Biochemist: The target is acylphosphatase from Hyphomicrobiales: MIANVIRHVVFRGRVQGVGFRDFVLEEAAQQGLEGWVRNRADRVSVEAVFSGPGDVVATVIEVCRMGPPAARVDALDQRDGTTQELALGQPGSFVRVPTL

The starting nanobody, numbered sequentially along its chain, is: QVQLQESGGGLVQPGGSLRLSCAASGDILSFLFNGWYRQSPGKQRELVATILRSGRRYHVYSVKGRFTISRENAKNAWYLQMNSLKPEDTGVYYCHAVDESFQSSWGQGTQVTVSS

Structure prediction before any mutation:
């Protein structure tokens, strides 16, 4: 059984106004991950927290790095997330949360 | 310190097939997933396919039905079978793996050229 992880990820680049949050939400939900996605107020970042089996989380992050056709991910920062960060979303699902 | 080495690239006609191999110097069971990326001239490196530690496979839409990723744990290797090749598939193909610390390892790349 592969251990669950929580990963905090910031996608930077042309990632707002191009369907990126919807892309992340669809991929994460399709794979059964818990967590959330939001725009950052800087207009060039999308922040996400993914929780689930480590191999699924790792794969979803790589798929999201590609993004929808109109997006361009120039940089990606990631680290372990916390249960407090995960709690911004809803247990058992992957949701959008408000722009911060 | 895991090293990855690709092989199996080359020149092939449109509609042809190639099988790429990636050999790892360490135990591939330590990876969360194994994958393949490609870089076409003038474009950014893009994901092609992954095989997760669980054995689940993911292929990007543009290659779905034509390419198949597979893995042989006993040989510390994974593969990309590429069928119905198109000129658009031309590029440098890199094997890729991510470990339990979310650290990436990359091969040096193997050239695939599809032209008549």
């Amino acid at each position: 059984m592969i251990a669950n992880v929580i990963r905090h990820v910031v996608f930077r680049g042309r990632v707002q106004g191009v369907g990126f949050r919807d892309f992340v939400l669809e991929e994460a939900a399709q794979q059964g991950l818990e967590g959330w996605v939001r725009n950052r107020a800087d207009r060039v970042s999308v922040e996400a927290v993914f929780s689930g089996p480590g191999d699924v989380v790792a794969t979803v992050i790589e798929v999201c790095r590609m993004g929808p056709p109109a997006a361009r991910v120039d940089a990606l920062d990631q680290r372990d997330g916390t249960t407090q960060e995960l709690a911004l979303g809803q247990p058992g699902s992957f949701v959008r949360v408000p722009t911060l | 310190q895991v090293q990855l080495q690709e092989s199996g690239g080359g020149l092939v006609q449109p509609g042809g097939s190639l099988r790429l191999s990636c050999a790892a110097s360490g135990d591939i069971l330590s990876f969360l997933f194994n994958g393949w990326y490609r870089q076409s001239p003038g474009k950014q490196r893009e994901l092609v396919a992954t095989i997760l530690r669980s054995g689940r496979r993911y292929h990007v839409y543009s290659v779905k039905g034509r390419f198949t990723i597979s893995r042989e744990n006993a040989k510390n290797a994974w593969y990309l079978q590429m069928n119905s090749l198109k000129p658009e598939d031309t590029g440098v193909y890199y094997c890729h793996a991510v470990d339990e610390s979310f650290q990436s390892s990359w091969g040096q790349g193997t050239q695939v050229t599809v032209s008549s």

Structural biologist: Every structure here, and every gain, loss or tie, is computed rather than measured.

Biochemist: The first replacement is R56→Y, in the binder's CDR2, where arginine hydrogen-bonds to target Q31. Is the binder predicted to attach better than before?

Structural biologist: No, it is predicted to attach far less well, so the start remains our working design. The variant has no reliable placement on the target. Tyrosine may be unable to reproduce the bond that the long, flexible arginine makes.

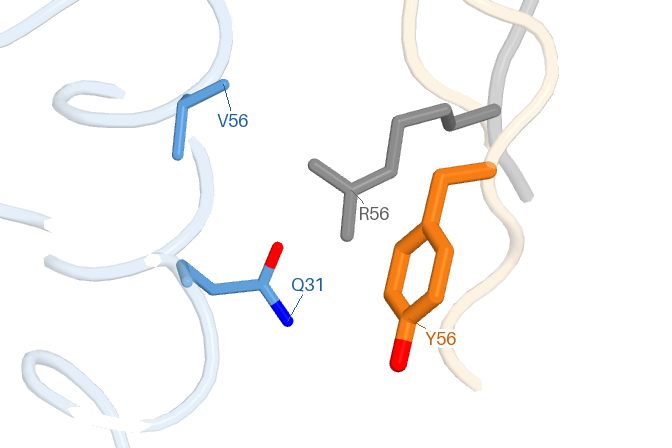
R56→Y, with the old side chain gray, the new one orange, and target Q31 and V56 blue. Dashes in these pictures mark polar contacts in a single prediction; only those that persist from model to model count as bonds in the text.

Biochemist: Binder S54, also in CDR2, hydrogen-bonds to target D55 through both backbone and side chain. Is the S54→N design predicted to bind less well than the working design?

Structural biologist: Yes, far less well, and its modelled position is uncertain. A small hydroxyl beside a backbone amide can cradle a carboxylate, and the longer asparagine probably spoils that geometry. Serine stays.

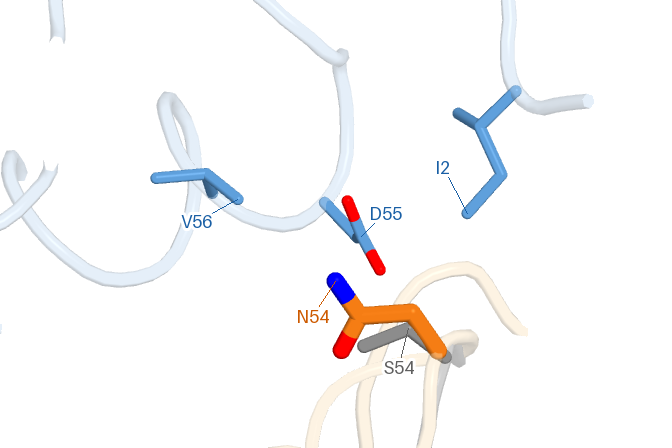
S54→N, laid onto the earlier pose, with target I2, D55 and V56.

Biochemist: Binder N34, in CDR1, has no consistent contact with the target. Would weaker binding be expected with N34→R?

Structural biologist: No, better binding is expected, and this becomes the working design. Arginine makes no lasting contact either. Meanwhile binder L52 leaves target D55 and V56, and binder S54 loses its backbone bond to D55, so the contacts don't explain the gain.

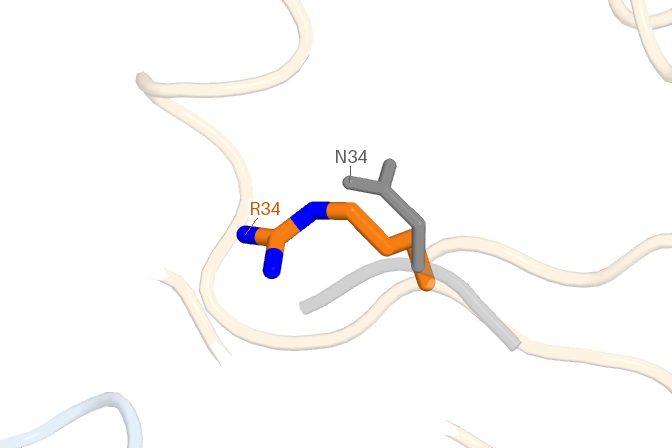
N34→R, with no target residue close enough to draw.

Biochemist: Binder F33, in CDR1, rests against target A58, T59 and E62, while T50 in CDR2 only grazes T59. How does F33→M with T50→F affect recognition?

Structural biologist: Predicted recognition suffers greatly, and neither is kept. M33 holds target A58 and E62, F50 takes over T59, and binder L52 and F102 gain contacts. A bulky ring at 50 might crowd the target helix, but either replacement could be responsible.

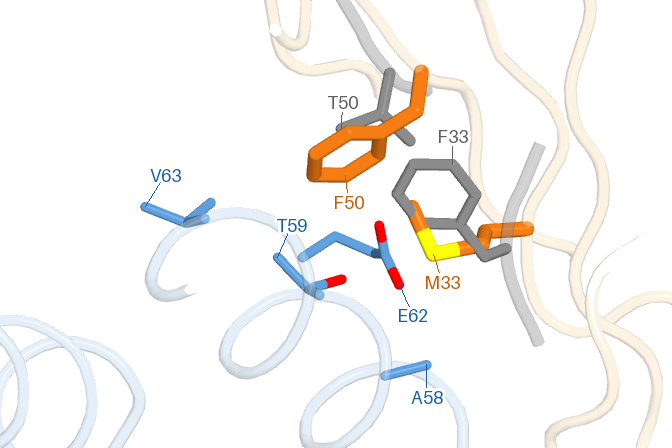
F33→M and T50→F, with target A58, T59, E62 and V63.

Biochemist: R53, in the binder's CDR2, lies against I2 in a target loop. After R53→A, is attachment expected to improve?

Structural biologist: No, it is expected to be about as before, so R53 stays. Alanine still meets target I2 and adds a backbone hydrogen bond to target D55, while binder F102 picks up target V57. Arginine's length and charge appear dispensable.

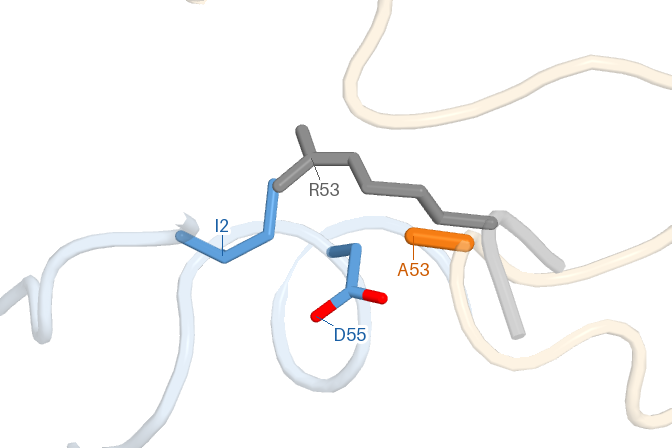
R53→A, with target I2 and D55.

Biochemist: Binder F102, in CDR3, touches V5 and R7 on a target strand and A58 on the helix. Is the F102→M design predicted to bind less well?

Structural biologist: Yes, the predicted loss is large, and no dependable binding arrangement emerges. Methionine is hydrophobic too, but its flexible chain may be a poor substitute for a flat ring spanning strand and helix. We keep phenylalanine.

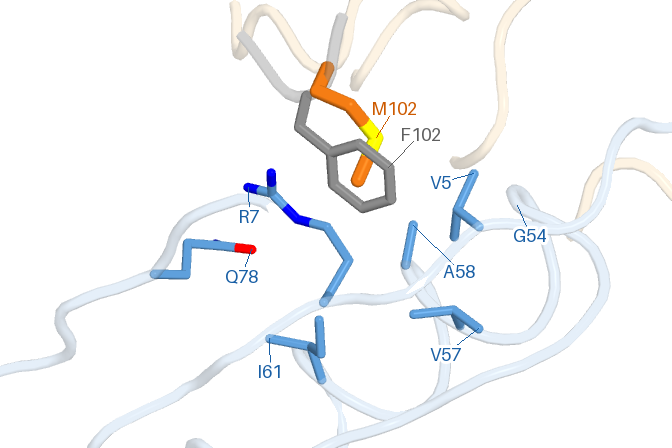
F102→M, laid onto the earlier pose, with target residues including V5, R7 and A58.

Biochemist: Neither F31 in the binder's CDR1 nor S101 in its CDR3 steadily touches the target. Would weaker binding be expected from F31→L with S101→R?

Structural biologist: No, stronger binding is predicted, and both enter the working design. Neither new residue settles against the target, so the contacts offer no explanation, and I can't divide the credit between them.

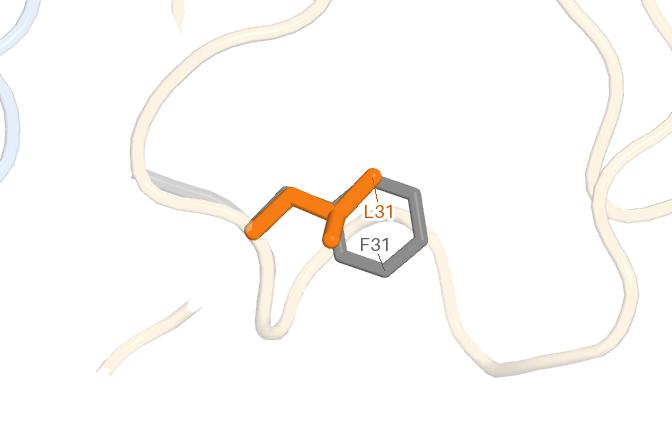
F31→L, with no target residue near enough to show.

Biochemist: Back at binder R53, which still leans on target I2, what does R53→Q do to recognition?

Structural biologist: Modelled recognition looks essentially the same, and the working design is unchanged. Glutamine lies against target I2 and D55. Together with the alanine result, that suggests a position tolerant of quite different side chains.

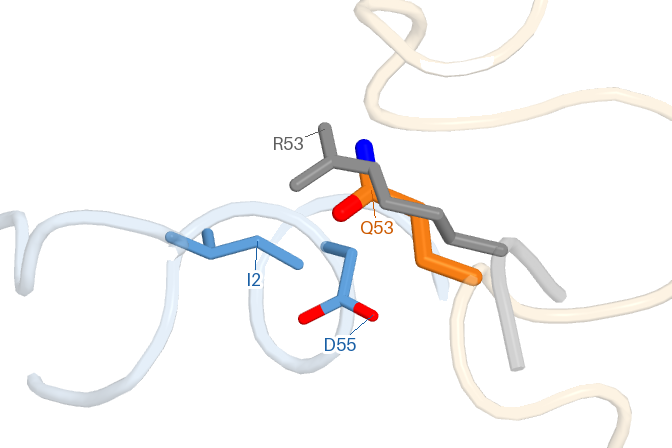
R53→Q, with target I2 and D55.

Biochemist: Binder F102 now sits against target V5, R7, V57 and A58. With F102→I, is the binder predicted to attach better?

Structural biologist: No, predicted attachment is much poorer, so isoleucine is dropped. The complex is too uncertain for me to describe new contacts. A shorter, branched side chain probably cannot cover the surface that the ring does.

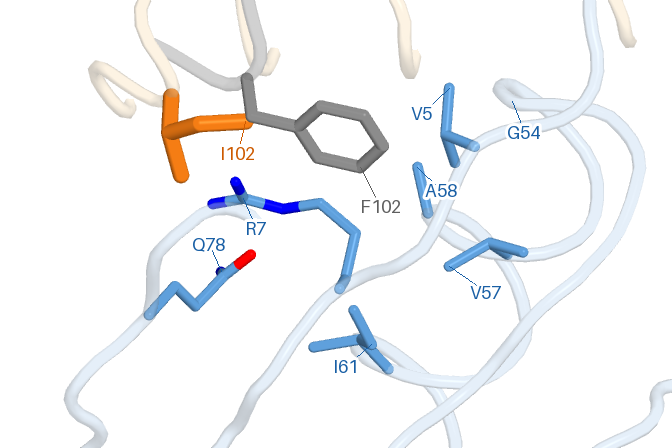
F102→I, with target residues including V5, R7, V57 and A58.

Biochemist: In the binder's CDR1, L32 touches target G54, D55 and A58, and F33 touches A58, T59 and E62. Is L32→I with F33→A expected to bind less well?

Structural biologist: Yes, the expected binding is far weaker, and both are discarded. I32 loses target G54, and A33 merely brushes T59, although binder T50 gains target T59 and binder L52 regains D55 and V56. Thinner coverage of the helix by CDR1 is a plausible cause, without singling out either replacement.

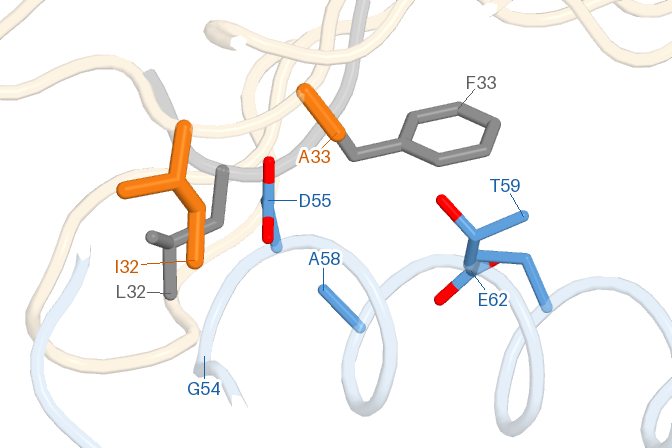
L32→I and F33→A, with target G54, D55, A58, T59 and E62.

Biochemist: Binder F33 has those same partners, and F102 meets target V5, R7, V57 and A58. Would weaker binding be expected from F33→Y with F102→E?

Structural biologist: Yes, much weaker binding is predicted, with no clear docking position, so neither stays. I suspect the charge of glutamate on a largely hydrophobic patch, despite target R7 nearby, but tyrosine's part is unknown.

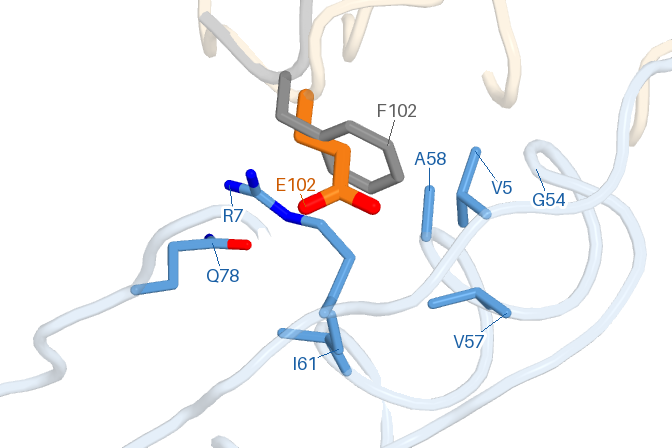
F102→E, laid onto the earlier pose, with target residues including V5, R7, V57 and A58.

Biochemist: How does F102→V alone, replacing the binder's ring on that same patch, affect recognition?

Structural biologist: Computed recognition suffers badly, and the binder cannot be placed with any certainty. Valine presumably reaches even less of the patch than isoleucine. Hydrophobicity alone seems insufficient, and F102 remains.

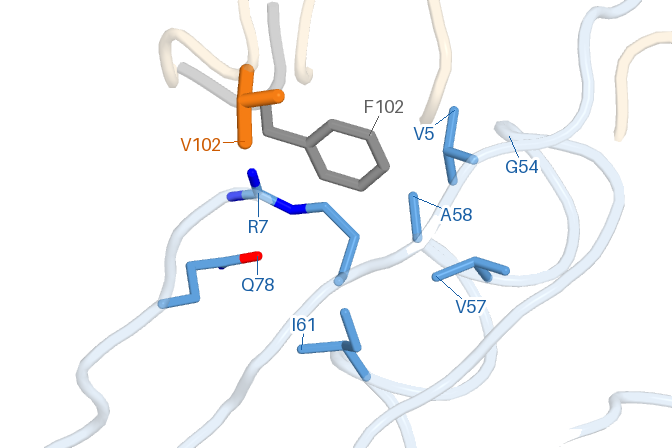
F102→V, with target residues including V5, R7, V57 and A58.

Biochemist: Binder V98, in CDR3, makes only glancing contact with target E62. Is attachment predicted to be better after V98→R?

Structural biologist: No, it is predicted to be far worse, so valine stays. One might imagine a salt bridge to target E62, but there is no trustworthy arrangement to support it. Arginine may be too large here, or be repelled by nearby target R65.

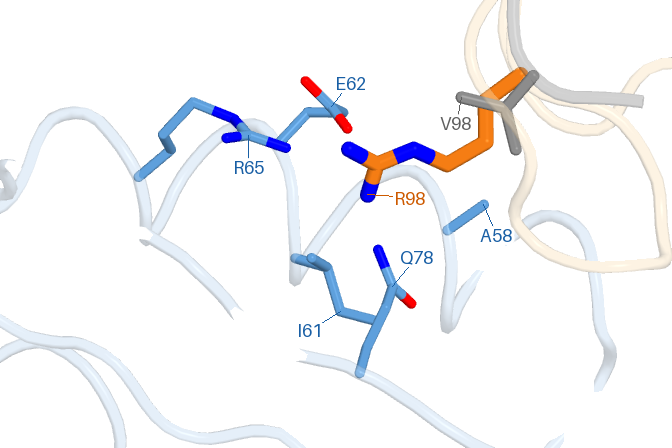
V98→R, laid onto the earlier pose, with target A58, I61, E62, R65 and Q78.

Biochemist: Binder F33 still covers target A58, T59 and E62. Is the F33→I design predicted to bind less well than the working design?

Structural biologist: No, it is predicted to bind better, and I33 is carried forward. It contacts target D55 and A58, while binder L47 gains target E62 and binder L52 recovers D55 and V56. A compact hydrophobic side chain may let its neighbours settle against the helix. L52 also recovers those contacts in the design containing A33, so they alone cannot explain the gain.

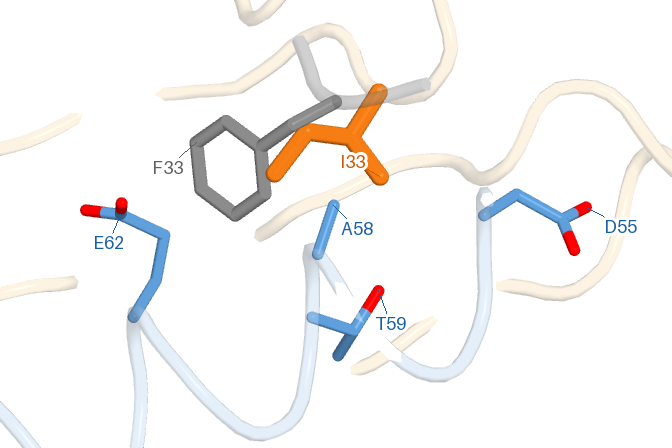
F33→I, with target D55, A58, T59 and E62.

Biochemist: Binder T50 just skims target T59. Would weaker binding be expected with T50→E?

Structural biologist: Yes, far weaker binding is expected, and threonine is retained. The variant's position is unresolved, but a carboxylate here could be partly buried and uncomfortably close to target E62.

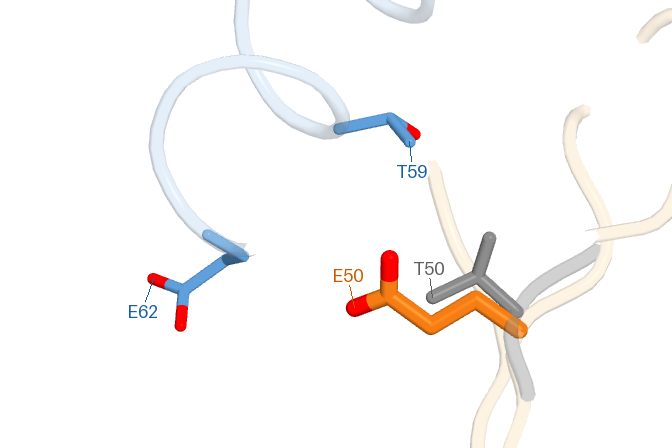
T50→E, with target T59 and E62.

Biochemist: In the binder's CDR2, L52 lies across target D55, V56 and T59, and S54 bonds to D55 through backbone and side chain. What do L52→V and S54→L together do to recognition?

Structural biologist: Predicted recognition falls sharply, and both are set aside. V52 keeps only target D55, and L54 has no stable partner. Binder I33 loses D55, R53 loses its backbone bond to it, and R56 loses target Q31, though framework Q44 gains target R72. Shortening one side chain and removing the other's hydroxyl probably loosens the whole arrangement around target D55.

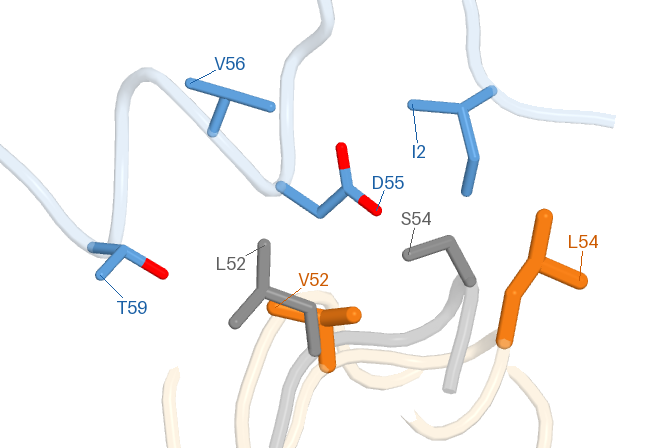
L52→V and S54→L, with target I2, D55, V56 and T59.

Biochemist: Take binder T50 again, with its light touch on target T59. Is attachment expected to improve after T50→I?

Structural biologist: No, it is expected to be much as before, so T50 stays. Isoleucine presses against target T59 and E62, but binder L47 loses E62 and binder Y58 loses T59. The new packing seems simply to displace the old.

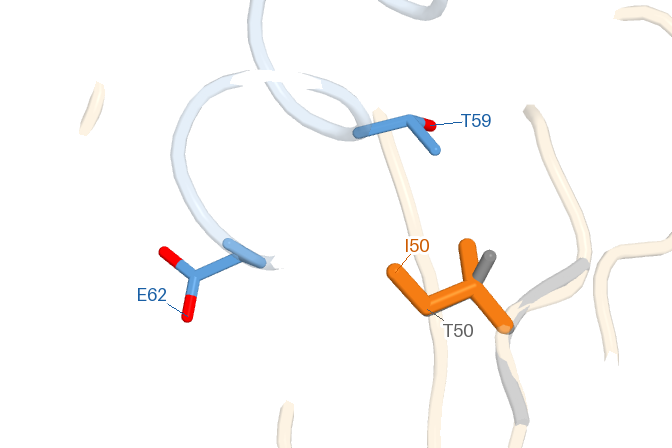
T50→I, with target T59 and E62.

Biochemist: Binder S54 bonds to target D55, and binder F102 now contacts target V5, R7, G54, V57, A58 and I61. Is S54→K with F102→L predicted to bind less well?

Structural biologist: Yes, far less well in the prediction, with no convincing placement, and neither is adopted. Lysine complements aspartate's charge but is probably too long for serine's close fit, while leucine lacks the ring. Either could account for the loss.

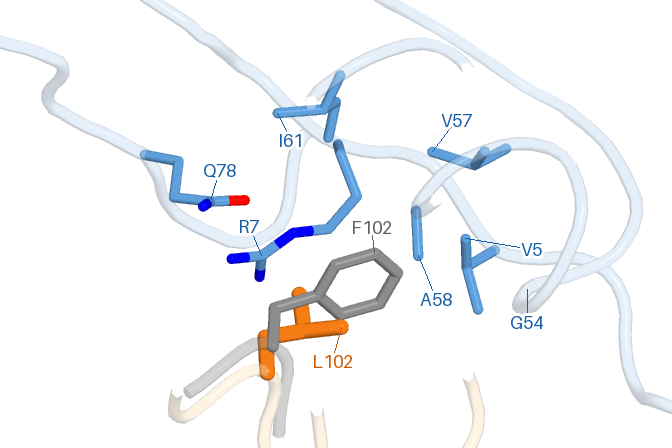
F102→L, laid onto the earlier pose, with target residues including V5, R7, G54, V57, A58 and I61.

Biochemist: Which design is best overall?

Structural biologist: The one carrying F31→L, F33→I, N34→R and S101→R. It is predicted to bind far better than the start, and its interface is modelled with confidence. Its sequence is: QVQLQESGGGLVQPGGSLRLSCAASGDILSLLIRGWYRQSPGKQRELVATILRSGRRYHVYSVKGRFTISRENAKNAWYLQMNSLKPEDTGVYYCHAVDERFQSSWGQGTQVTVSS

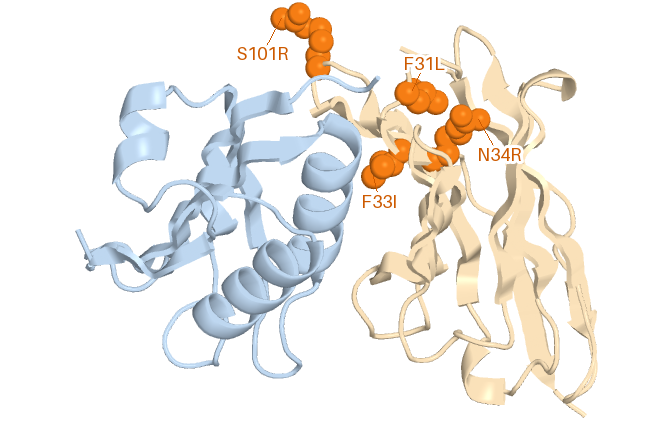
The final complex, with the target pale blue, the binder pale orange and side chains that differ from the start as orange spheres.

Biochemist: What does this target want from a binder?

Structural biologist: The predictions favor hydrophobic coverage of the target helix from G54 to M66, supplied by binder L32, I33, L52, Y58 and framework L47, with isoleucine preferred over phenylalanine at 33. At binder position 102 they favor phenylalanine, bridging that helix and the strand bearing target V5 and R7. They also favor well-fitted polar partners: binder S54 and the backbone of R53 for target D55, binder R56 for target Q31, and framework Y37 for target E62, which binder H96 also touches.

Binder position 53 tolerates alanine or glutamine, and 50 tolerates isoleucine. R34 and the pairing of L31 with R101 help the binder in the predictions, for reasons the contacts don't reveal. The predictions argue against trading the binder's ring at 102 for a smaller hydrophobic chain, enlarging S54, or placing tyrosine at 56, glutamate at 50 or arginine at 98.